# Reading a minibinder interface on an HTH LytTR-type domain

The surface this binder covers is built mostly from β-strands, with a patch of nonpolar side chains bordered by polar and charged ones. It belongs to an HTH LytTR-type domain-containing protein from Bacillota, and its partner is a 63-residue minibinder. All structures and binding changes here come from a prediction model, not from laboratory measurements.

Target sequence: MKVYIEKGKSEETEVYVYYKKMDKETKDLIDYVNQRIQTVVGYQNDRIHRILIKDIYYIEYVDEKTFLYLDHDVYLSHKKLYEWEKLLEESSFIRINKSTILNIHYLKSVRPLLSGRMEAKLMNGEHLIINRHYLSAFKKKFGL

Starting binder: VSDDDSRYNIRYLVEVIDPEGEVIIRVEGPASELVKMVDLQREYKQEYPDHDVRFKVIRTPKR

Modelled complex:
Amino acid sequence: MKVYIEKGKSEETEVYVYYKKMDKETKDLIDYVNQRIQTVVGYQNDRIHRILIKDIYYIEYVDEKTFLYLDHDVYLSHKKLYEWEKLLEESSFIRINKSTILNIHYLKSVRPLLSGRMEAKLMNGEHLIINRHYLSAFKKKFGL
Amino acid sequence: VSDDDSRYNIRYLVEVIDPEGEVIIRVEGPASELVKMVDLQREYKQEYPDHDVRFKVIRTPKR
């Protein structure tokens, strides 16, 4: 991969991706860039906030509501978990159990548990459980 | 296979941290109060705009 760096005239940094064949390395680069540009809405005390997708650690369905978990913040989402899964398909986000979608960019380590499950340790020190049913898809995305 | 969060007791913590890094307010809520704790974080961010207001999820193993 070659990198070209030039000072532009725009106030905003611009990213151009030139490729001959859309391979995994190029898709991962585009996903990385898009997550730093694309925003979604979240709610605290009925106030609307714009949240960069790159800042989301995981998404969890709890008590009939969907929540977005960041490093030190939590927001209510009005999207259902399946809507998040569709929006975030082909990204670093993966379903890890019935209630949780994880951004693997924030995965620090995993360890096996009894019954074929795994414990995910996130970069902010949180722990999540990867259920057996989702383990095969998780391993493919994580590169195991 | 069931949701494995049942192995842990879950609580939520909201902390207000001053510029020197000291926690000046700490509020803990049970698992049933997630929405209230999310709303509380917003309230503290508004009241303490120059402070770091953090939300933490606490998981402790069941005994």

The binder's second helix lies across target Val62, Phe67 and Val74, while its third strand runs past target His72. Each mutant is made from, and compared with, the reference: the best design so far, initially the starting binder.

## p.Ser32Leu and p.Val38His

Problem: Binder loop residue Ser32 grazes target Asp63, while Val38, in the second helix, rests against target Gln44, Phe67 and Val74. What happens with leucine and histidine in their places?

Solution: Predicted binding is greatly reduced, and the model cannot place the binder reliably. A larger, polar histidine may fit the nonpolar patch badly, though either substitution could be responsible.

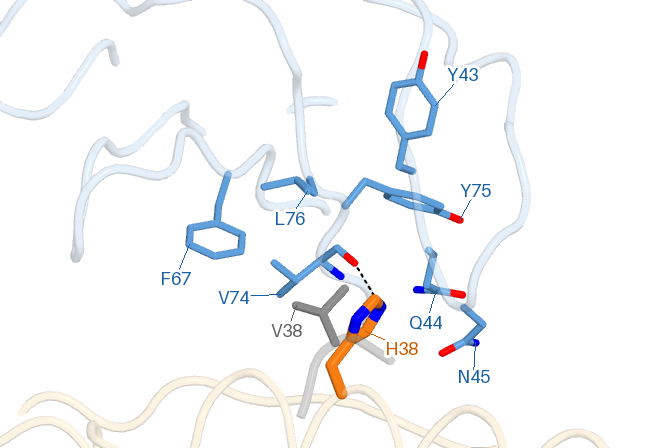
Binder p.Val38His near target Gln44, Phe67 and Val74, with the old side chain gray, the new one orange and target residues blue. These views use one predicted model apiece and draw its polar contacts as dashes; the discussion ignores those that don't recur across predictions.

## p.Lys45Asn

Problem: Lys45, in the binder's second helix, forms a salt bridge with target Asp73. How does neutral asparagine compare?

Solution: The mutant is far less likely to bind, by the model, and its placement is uncertain. Pairing with the aspartate probably takes lysine's charge and reach.

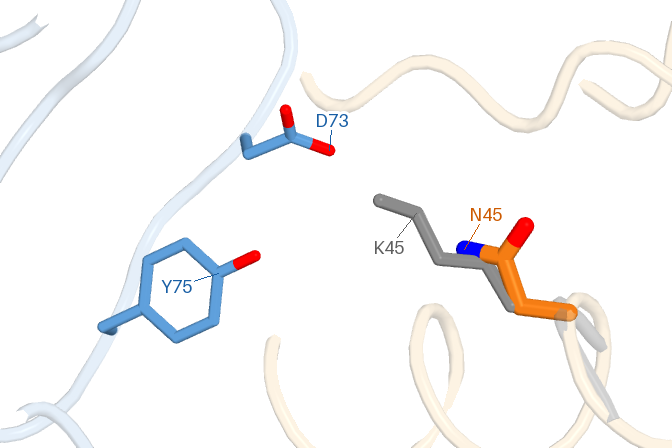
Binder p.Lys45Asn, overlaid on the reference pose, beside target Asp73 and Tyr75.

## p.Gln41Val

Problem: Binder Gln41, on the same helix, hydrogen-bonds to target Gln44, Asp73 and the His72 backbone, and also leans on Asp73. What does valine do here?

Solution: It is predicted to diminish binding sharply, leaving no dependable pose. Valine's side chain cannot form hydrogen bonds, which is the likely cause.

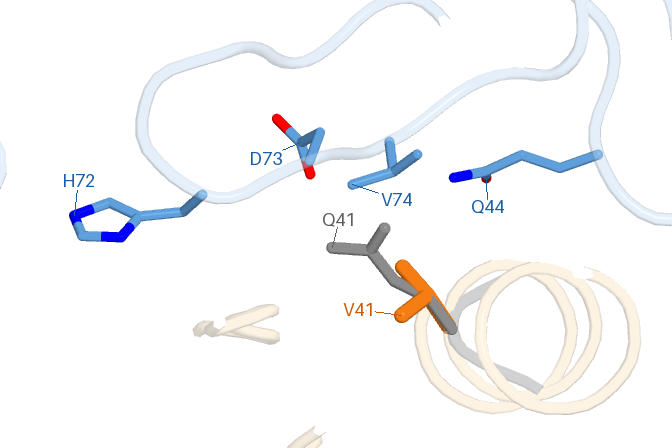
Binder p.Gln41Val, overlaid on the reference pose, near target Gln44, His72 and Asp73.

## p.Leu34Asn

Problem: Leu34, in the binder's second helix, sits against target Val62 and Phe67. What follows from asparagine, similar in size but polar?

Solution: The mutant is a much poorer predicted binder, with no settled position. An amide probably gives up water here without finding hydrogen-bond partners in return.

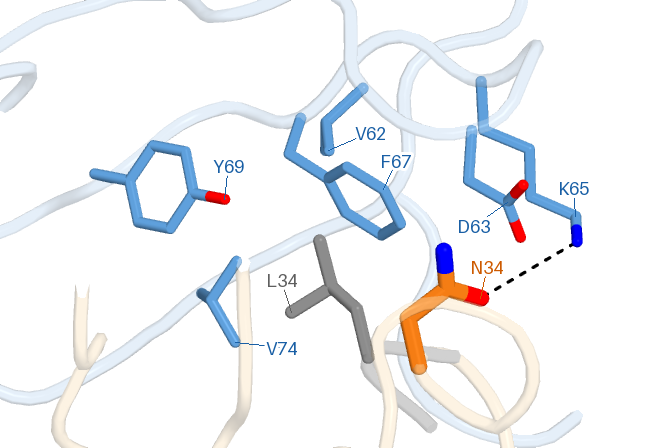
Binder p.Leu34Asn beside target Val62 and Phe67.

## p.Gln41Trp

Problem: Binder Gln41 links target Gln44, His72 and Asp73. How does tryptophan, with its broad ring and single hydrogen-bond donor, fare?

Solution: Predicted binding falls steeply, and no trustworthy complex emerges. The rigid ring presumably cannot reproduce an amide that both donates and accepts hydrogen bonds.

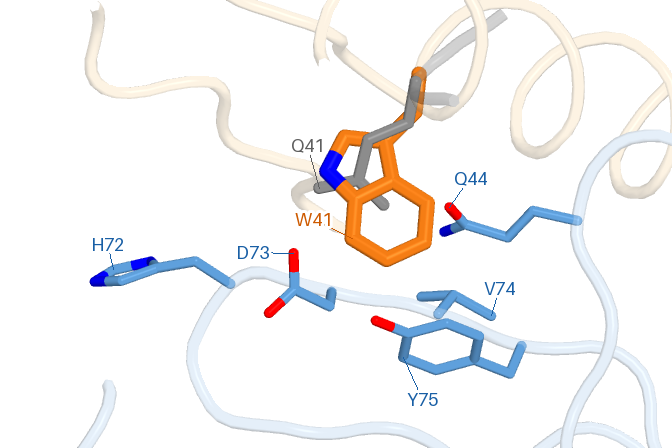
Binder p.Gln41Trp, overlaid on the reference pose, near target Gln44, His72 and Asp73.

## p.Gln41Leu and p.Arg54Tyr

Problem: Target His72 touches both binder Gln41, through a backbone hydrogen bond, and binder Arg54, in the third strand. What if these become leucine and tyrosine?

Solution: By the model, binding is much less likely, and the pose is unresolved. Losing glutamine's hydrogen bonds could suffice, so tyrosine's own effect remains unknown.

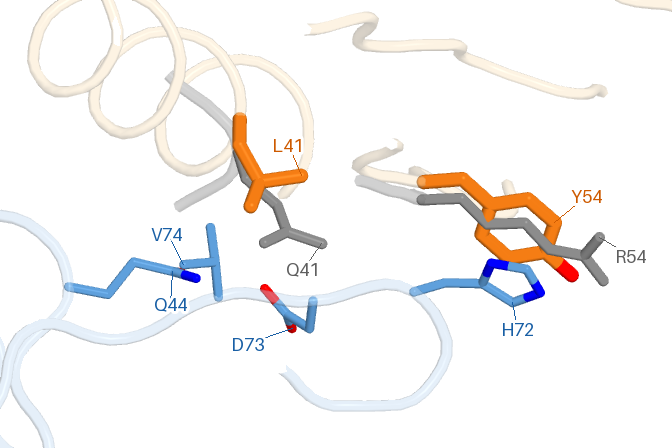
Binder p.Gln41Leu and p.Arg54Tyr with target Gln44, His72 and Asp73.

## p.Val35Phe and p.Gln41Asn

Problem: Val35, in the binder's second helix, contacts target Lys65 and Phe67. What if it grows to phenylalanine while the hydrogen-bonding binder Gln41 shortens to asparagine?

Solution: The pair is predicted to diminish binding greatly, with no clear docking arrangement. The shorter amide may miss its partners, the ring may crowd the interface, or both.

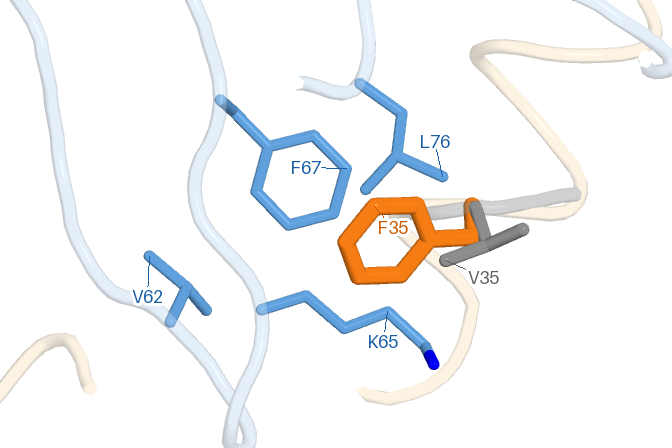
Binder p.Val35Phe, overlaid on the reference pose, near target Lys65, Phe67 and Leu76.

## p.Val57Thr

Problem: Val57, in the binder's third strand, lies against target Tyr69 and Glu126. What does threonine, which trades a methyl for a hydroxyl, change?

Solution: Predicted binding is reduced, and the model is unsure where the binder sits. The shapes are so alike that added polarity is the probable cost.

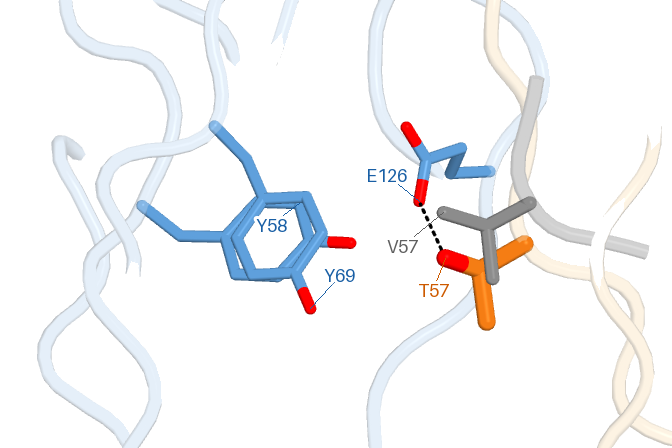
Binder p.Val57Thr beside target Tyr58, Tyr69 and Glu126.

## p.Arg42Phe

Problem: Arg42, in the binder's second helix, contacts target Gln44, Asn45, Arg47 and His49, hydrogen-bonding to the first and last. How does phenylalanine compare?

Solution: This mutant is a better predicted binder and becomes the reference. Binder Phe42 touches the same residues without the hydrogen bonds. A flat, neutral ring may pack well here while avoiding a positive charge beside target Arg47.

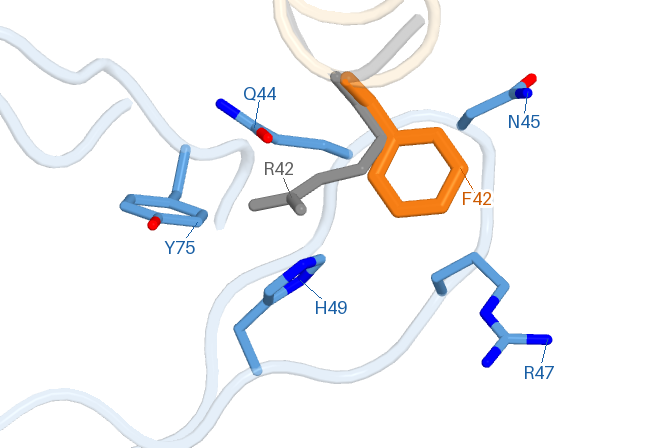
Binder p.Arg42Phe among target Gln44, Asn45, Arg47 and His49.

## p.Ala31Arg

Problem: Binder loop residue Ala31 only brushes target Asp63. What happens with a long, positive arginine?

Solution: Predicted binding is improved, and the substitution is carried forward. Binder Arg31 forms a salt bridge with target Glu60 and lies against target Val62, so both its charge and its hydrocarbon stem plausibly help. Elsewhere, binder Asp3 and Asp4 gain contacts with target Ile129, although Asp4 also nears the like-charged target Glu60.

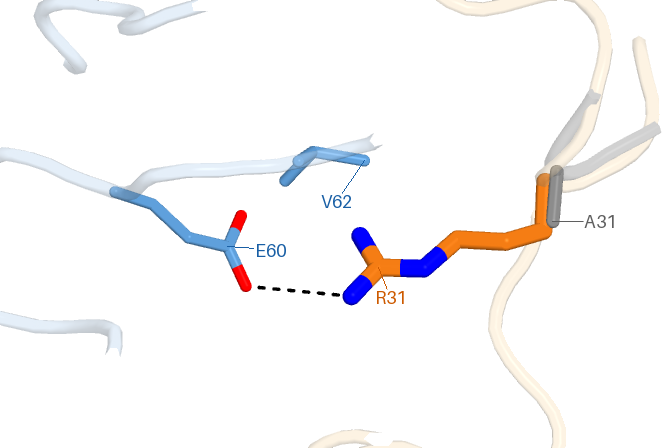
Binder p.Ala31Arg with target Glu60 and Val62.

## p.Gln41Tyr

Problem: Binder Gln41 bonds with target Gln44, His72 and Asp73. What does tyrosine, whose hydroxyl can donate and accept, offer instead?

Solution: The mutant is far less likely to bind, by the model. Tyrosine hydrogen-bonds to target Asp73 and touches target Val74, but glutamine's other bonds are gone, which probably matters. The salt bridge from binder Arg31 also disappears.

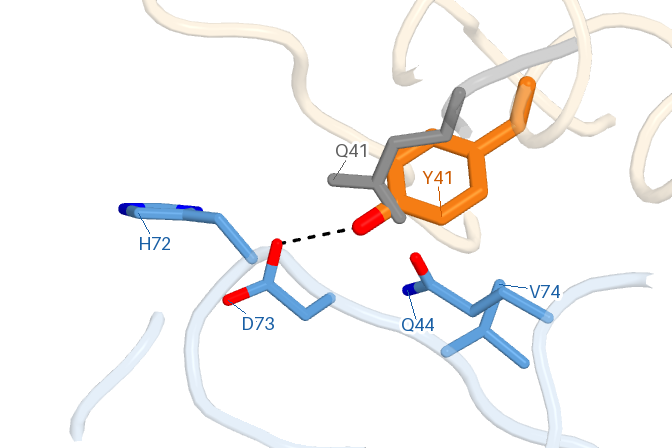
Binder p.Gln41Tyr near target Gln44, His72, Asp73 and Val74.

## p.Ser6Glu and p.Val35Leu

Problem: Ser6, in the binder's first helix, scarcely reaches target Arg117, and binder Val35 meets target Lys65 and Phe67. What do glutamate and leucine bring?

Solution: Together they are predicted to boost binding, and both join the reference. Binder Glu6 forms a salt bridge with target Arg117, while binder Leu35 keeps valine's contacts and adds target Leu76. Binder Asp4 also gains a hydrogen bond to target Asn97. Charge pairing and fuller packing may each contribute, but neither is tested alone.

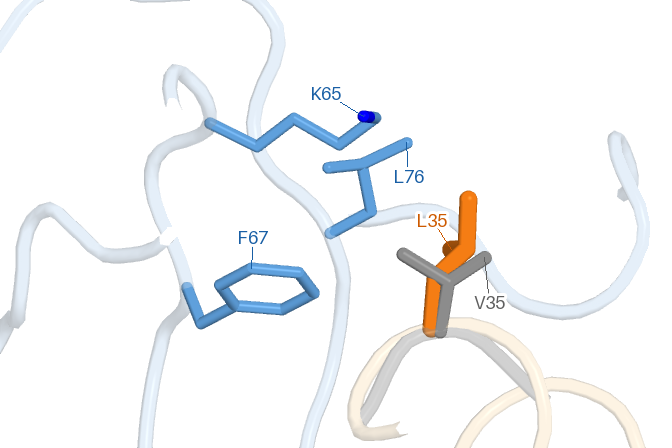
Binder p.Val35Leu with target Lys65, Phe67 and Leu76.

## p.Gln41Met

Problem: Methionine resembles glutamine in length and flexibility. How does it fare in place of binder Gln41, among target Gln44, His72 and Asp73?

Solution: Predicted binding is severely reduced. Methionine rests on target Asp73 and Val74 but makes no hydrogen bonds, suggesting that filling the space is not enough.

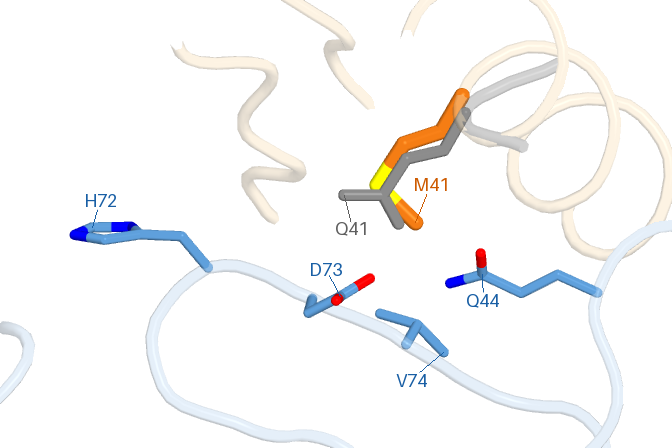
Binder p.Gln41Met near target Gln44, His72, Asp73 and Val74.

## p.Phe42Tyr

Problem: Binder Phe42 nestles among target Gln44, Asn45, Arg47 and His49. What does adding a hydroxyl do?

Solution: Predicted binding is essentially unchanged, so the reference keeps phenylalanine. Tyrosine retains the packing and adds a hydrogen bond to target Arg47, which may merely replace one with water.

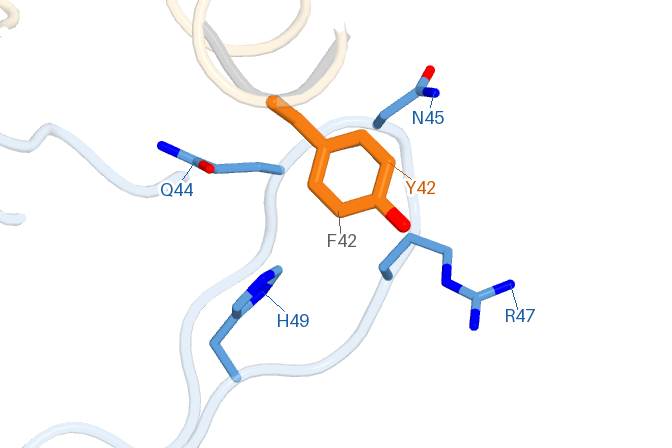
Binder p.Phe42Tyr among target Gln44, Asn45, Arg47 and His49.

## p.Asp4Glu

Problem: Asp4, in the binder's first helix, touches target Leu128 and Ile129, hydrogen-bonds to target Asn97 and the Ile129 backbone, and sits near target Glu60. What if it lengthens to glutamate?

Solution: The mutant is about as likely to bind, by the model, and aspartate stays. Glutamate keeps the packing and backbone bond but leaves both target Asn97 and Glu60, so a lost bond and eased repulsion may cancel.

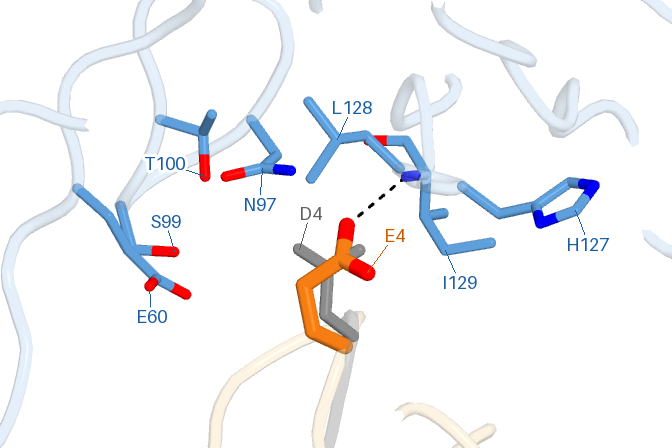
Binder p.Asp4Glu near target Glu60, Asn97, Leu128 and Ile129.

## p.Gln41Asn and p.Phe55Gln

Problem: Phe55, in the binder's third strand, covers target Asp73 and Val74 and pairs backbones with target His72, also a partner of binder Gln41. What follows from asparagine at 41 and glutamine at 55?

Solution: The result is a far poorer predicted binder. Asparagine bonds only to target Asp73, while the new glutamine keeps the backbone pairing and target Val74 but loses Asp73. The thinner hydrogen-bond network is a likely cause, though the two effects cannot be separated.

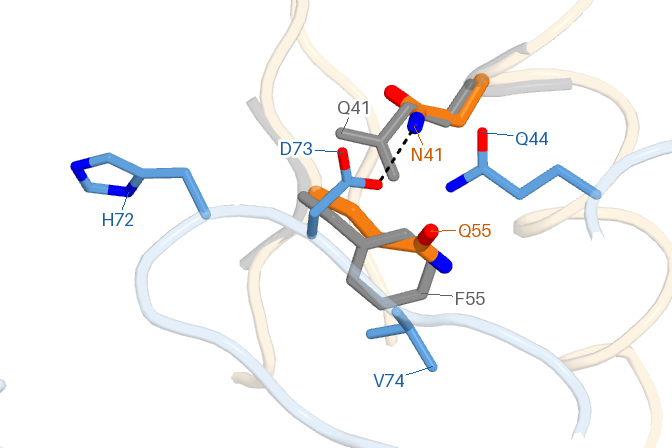
Binder p.Gln41Asn and p.Phe55Gln with target Gln44, His72, Asp73 and Val74.

## p.Tyr8Leu

Problem: Tyr8, in the binder's first strand, hydrogen-bonds to target Glu119 and lies against target His127 and Ile129. How does leucine compare?

Solution: It is predicted to diminish binding. Leucine makes no lasting target contact, and binder Asp3 and Asp4 lose contacts too. Tyrosine's reach and hydroxyl may help anchor this end of the binder.

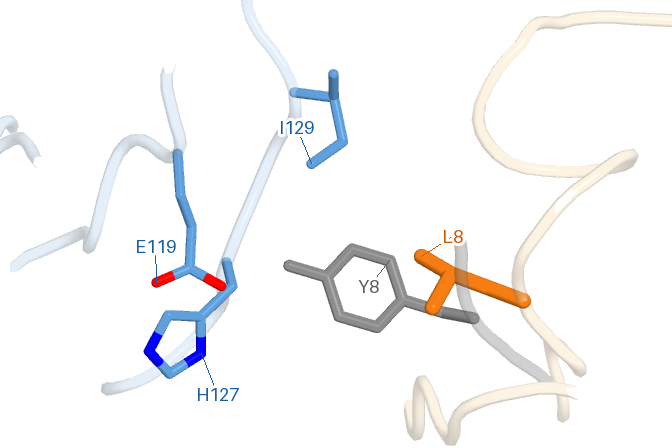
Binder p.Tyr8Leu beside target Glu119, His127 and Ile129.

## p.Asp39Arg and p.Glu43Gln

Problem: In the binder's second helix, Asp39 touches target Asn45 and hydrogen-bonds to its backbone, while Glu43 just skims it. What happens with arginine and glutamine there?

Solution: Predicted binding is greatly reduced. Arginine hardly meets target Asn45, glutamine holds no stable contact, and binder Arg31, Val38 and Phe42 each lose some packing. The missing backbone bond or the shift in charge may unsettle the helix, but neither substitution is isolated.

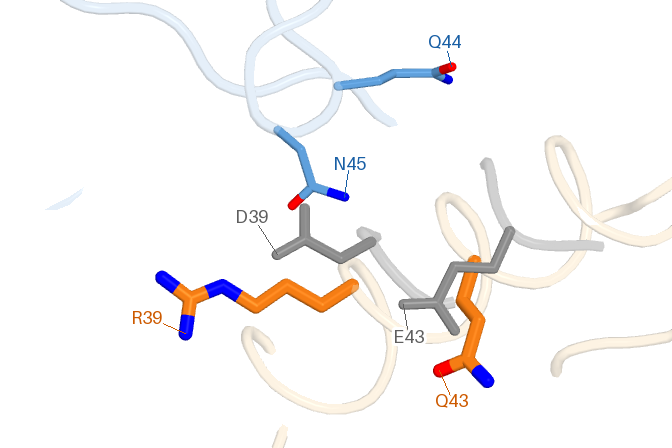
Binder p.Asp39Arg and p.Glu43Gln near target Gln44 and Asn45.

## What the predictions favor

The best design carries p.Ser6Glu, p.Ala31Arg, p.Val35Leu and p.Arg42Phe, and is a far better predicted binder than the start.

Final binder: VSDDDERYNIRYLVEVIDPEGEVIIRVEGPRSELLKMVDLQFEYKQEYPDHDVRFKVIRTPKR

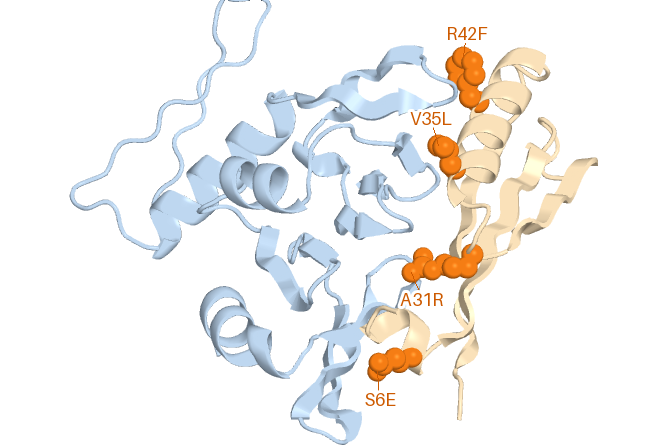
The final complex, with the target pale blue, the binder pale orange and side chains that differ from the start as orange spheres.

The predictions favor a second helix that presents nonpolar side chains to the patch around target Phe67, here binder Leu34, Leu35 and Val38, with phenylalanine or tyrosine at binder position 42. Beside these, they favor precise polar partners: binder Gln41 for target Gln44, His72 and Asp73, and binder Lys45 for target Asp73. Farther out, they favor binder Tyr8, a nonpolar Val57 and complementary charge, with binder Arg31 facing target Glu60. Support for binder Glu6, Leu35, Val38, Asp39 and Phe55 is less direct, resting on contacts and paired substitutions.

The changes to avoid, by the model, are polar side chains at binder positions 34 and 57, losing the charge at 45 or the tyrosine at 8, and above all replacing Gln41, since every mutant lacking it is a much poorer predicted binder.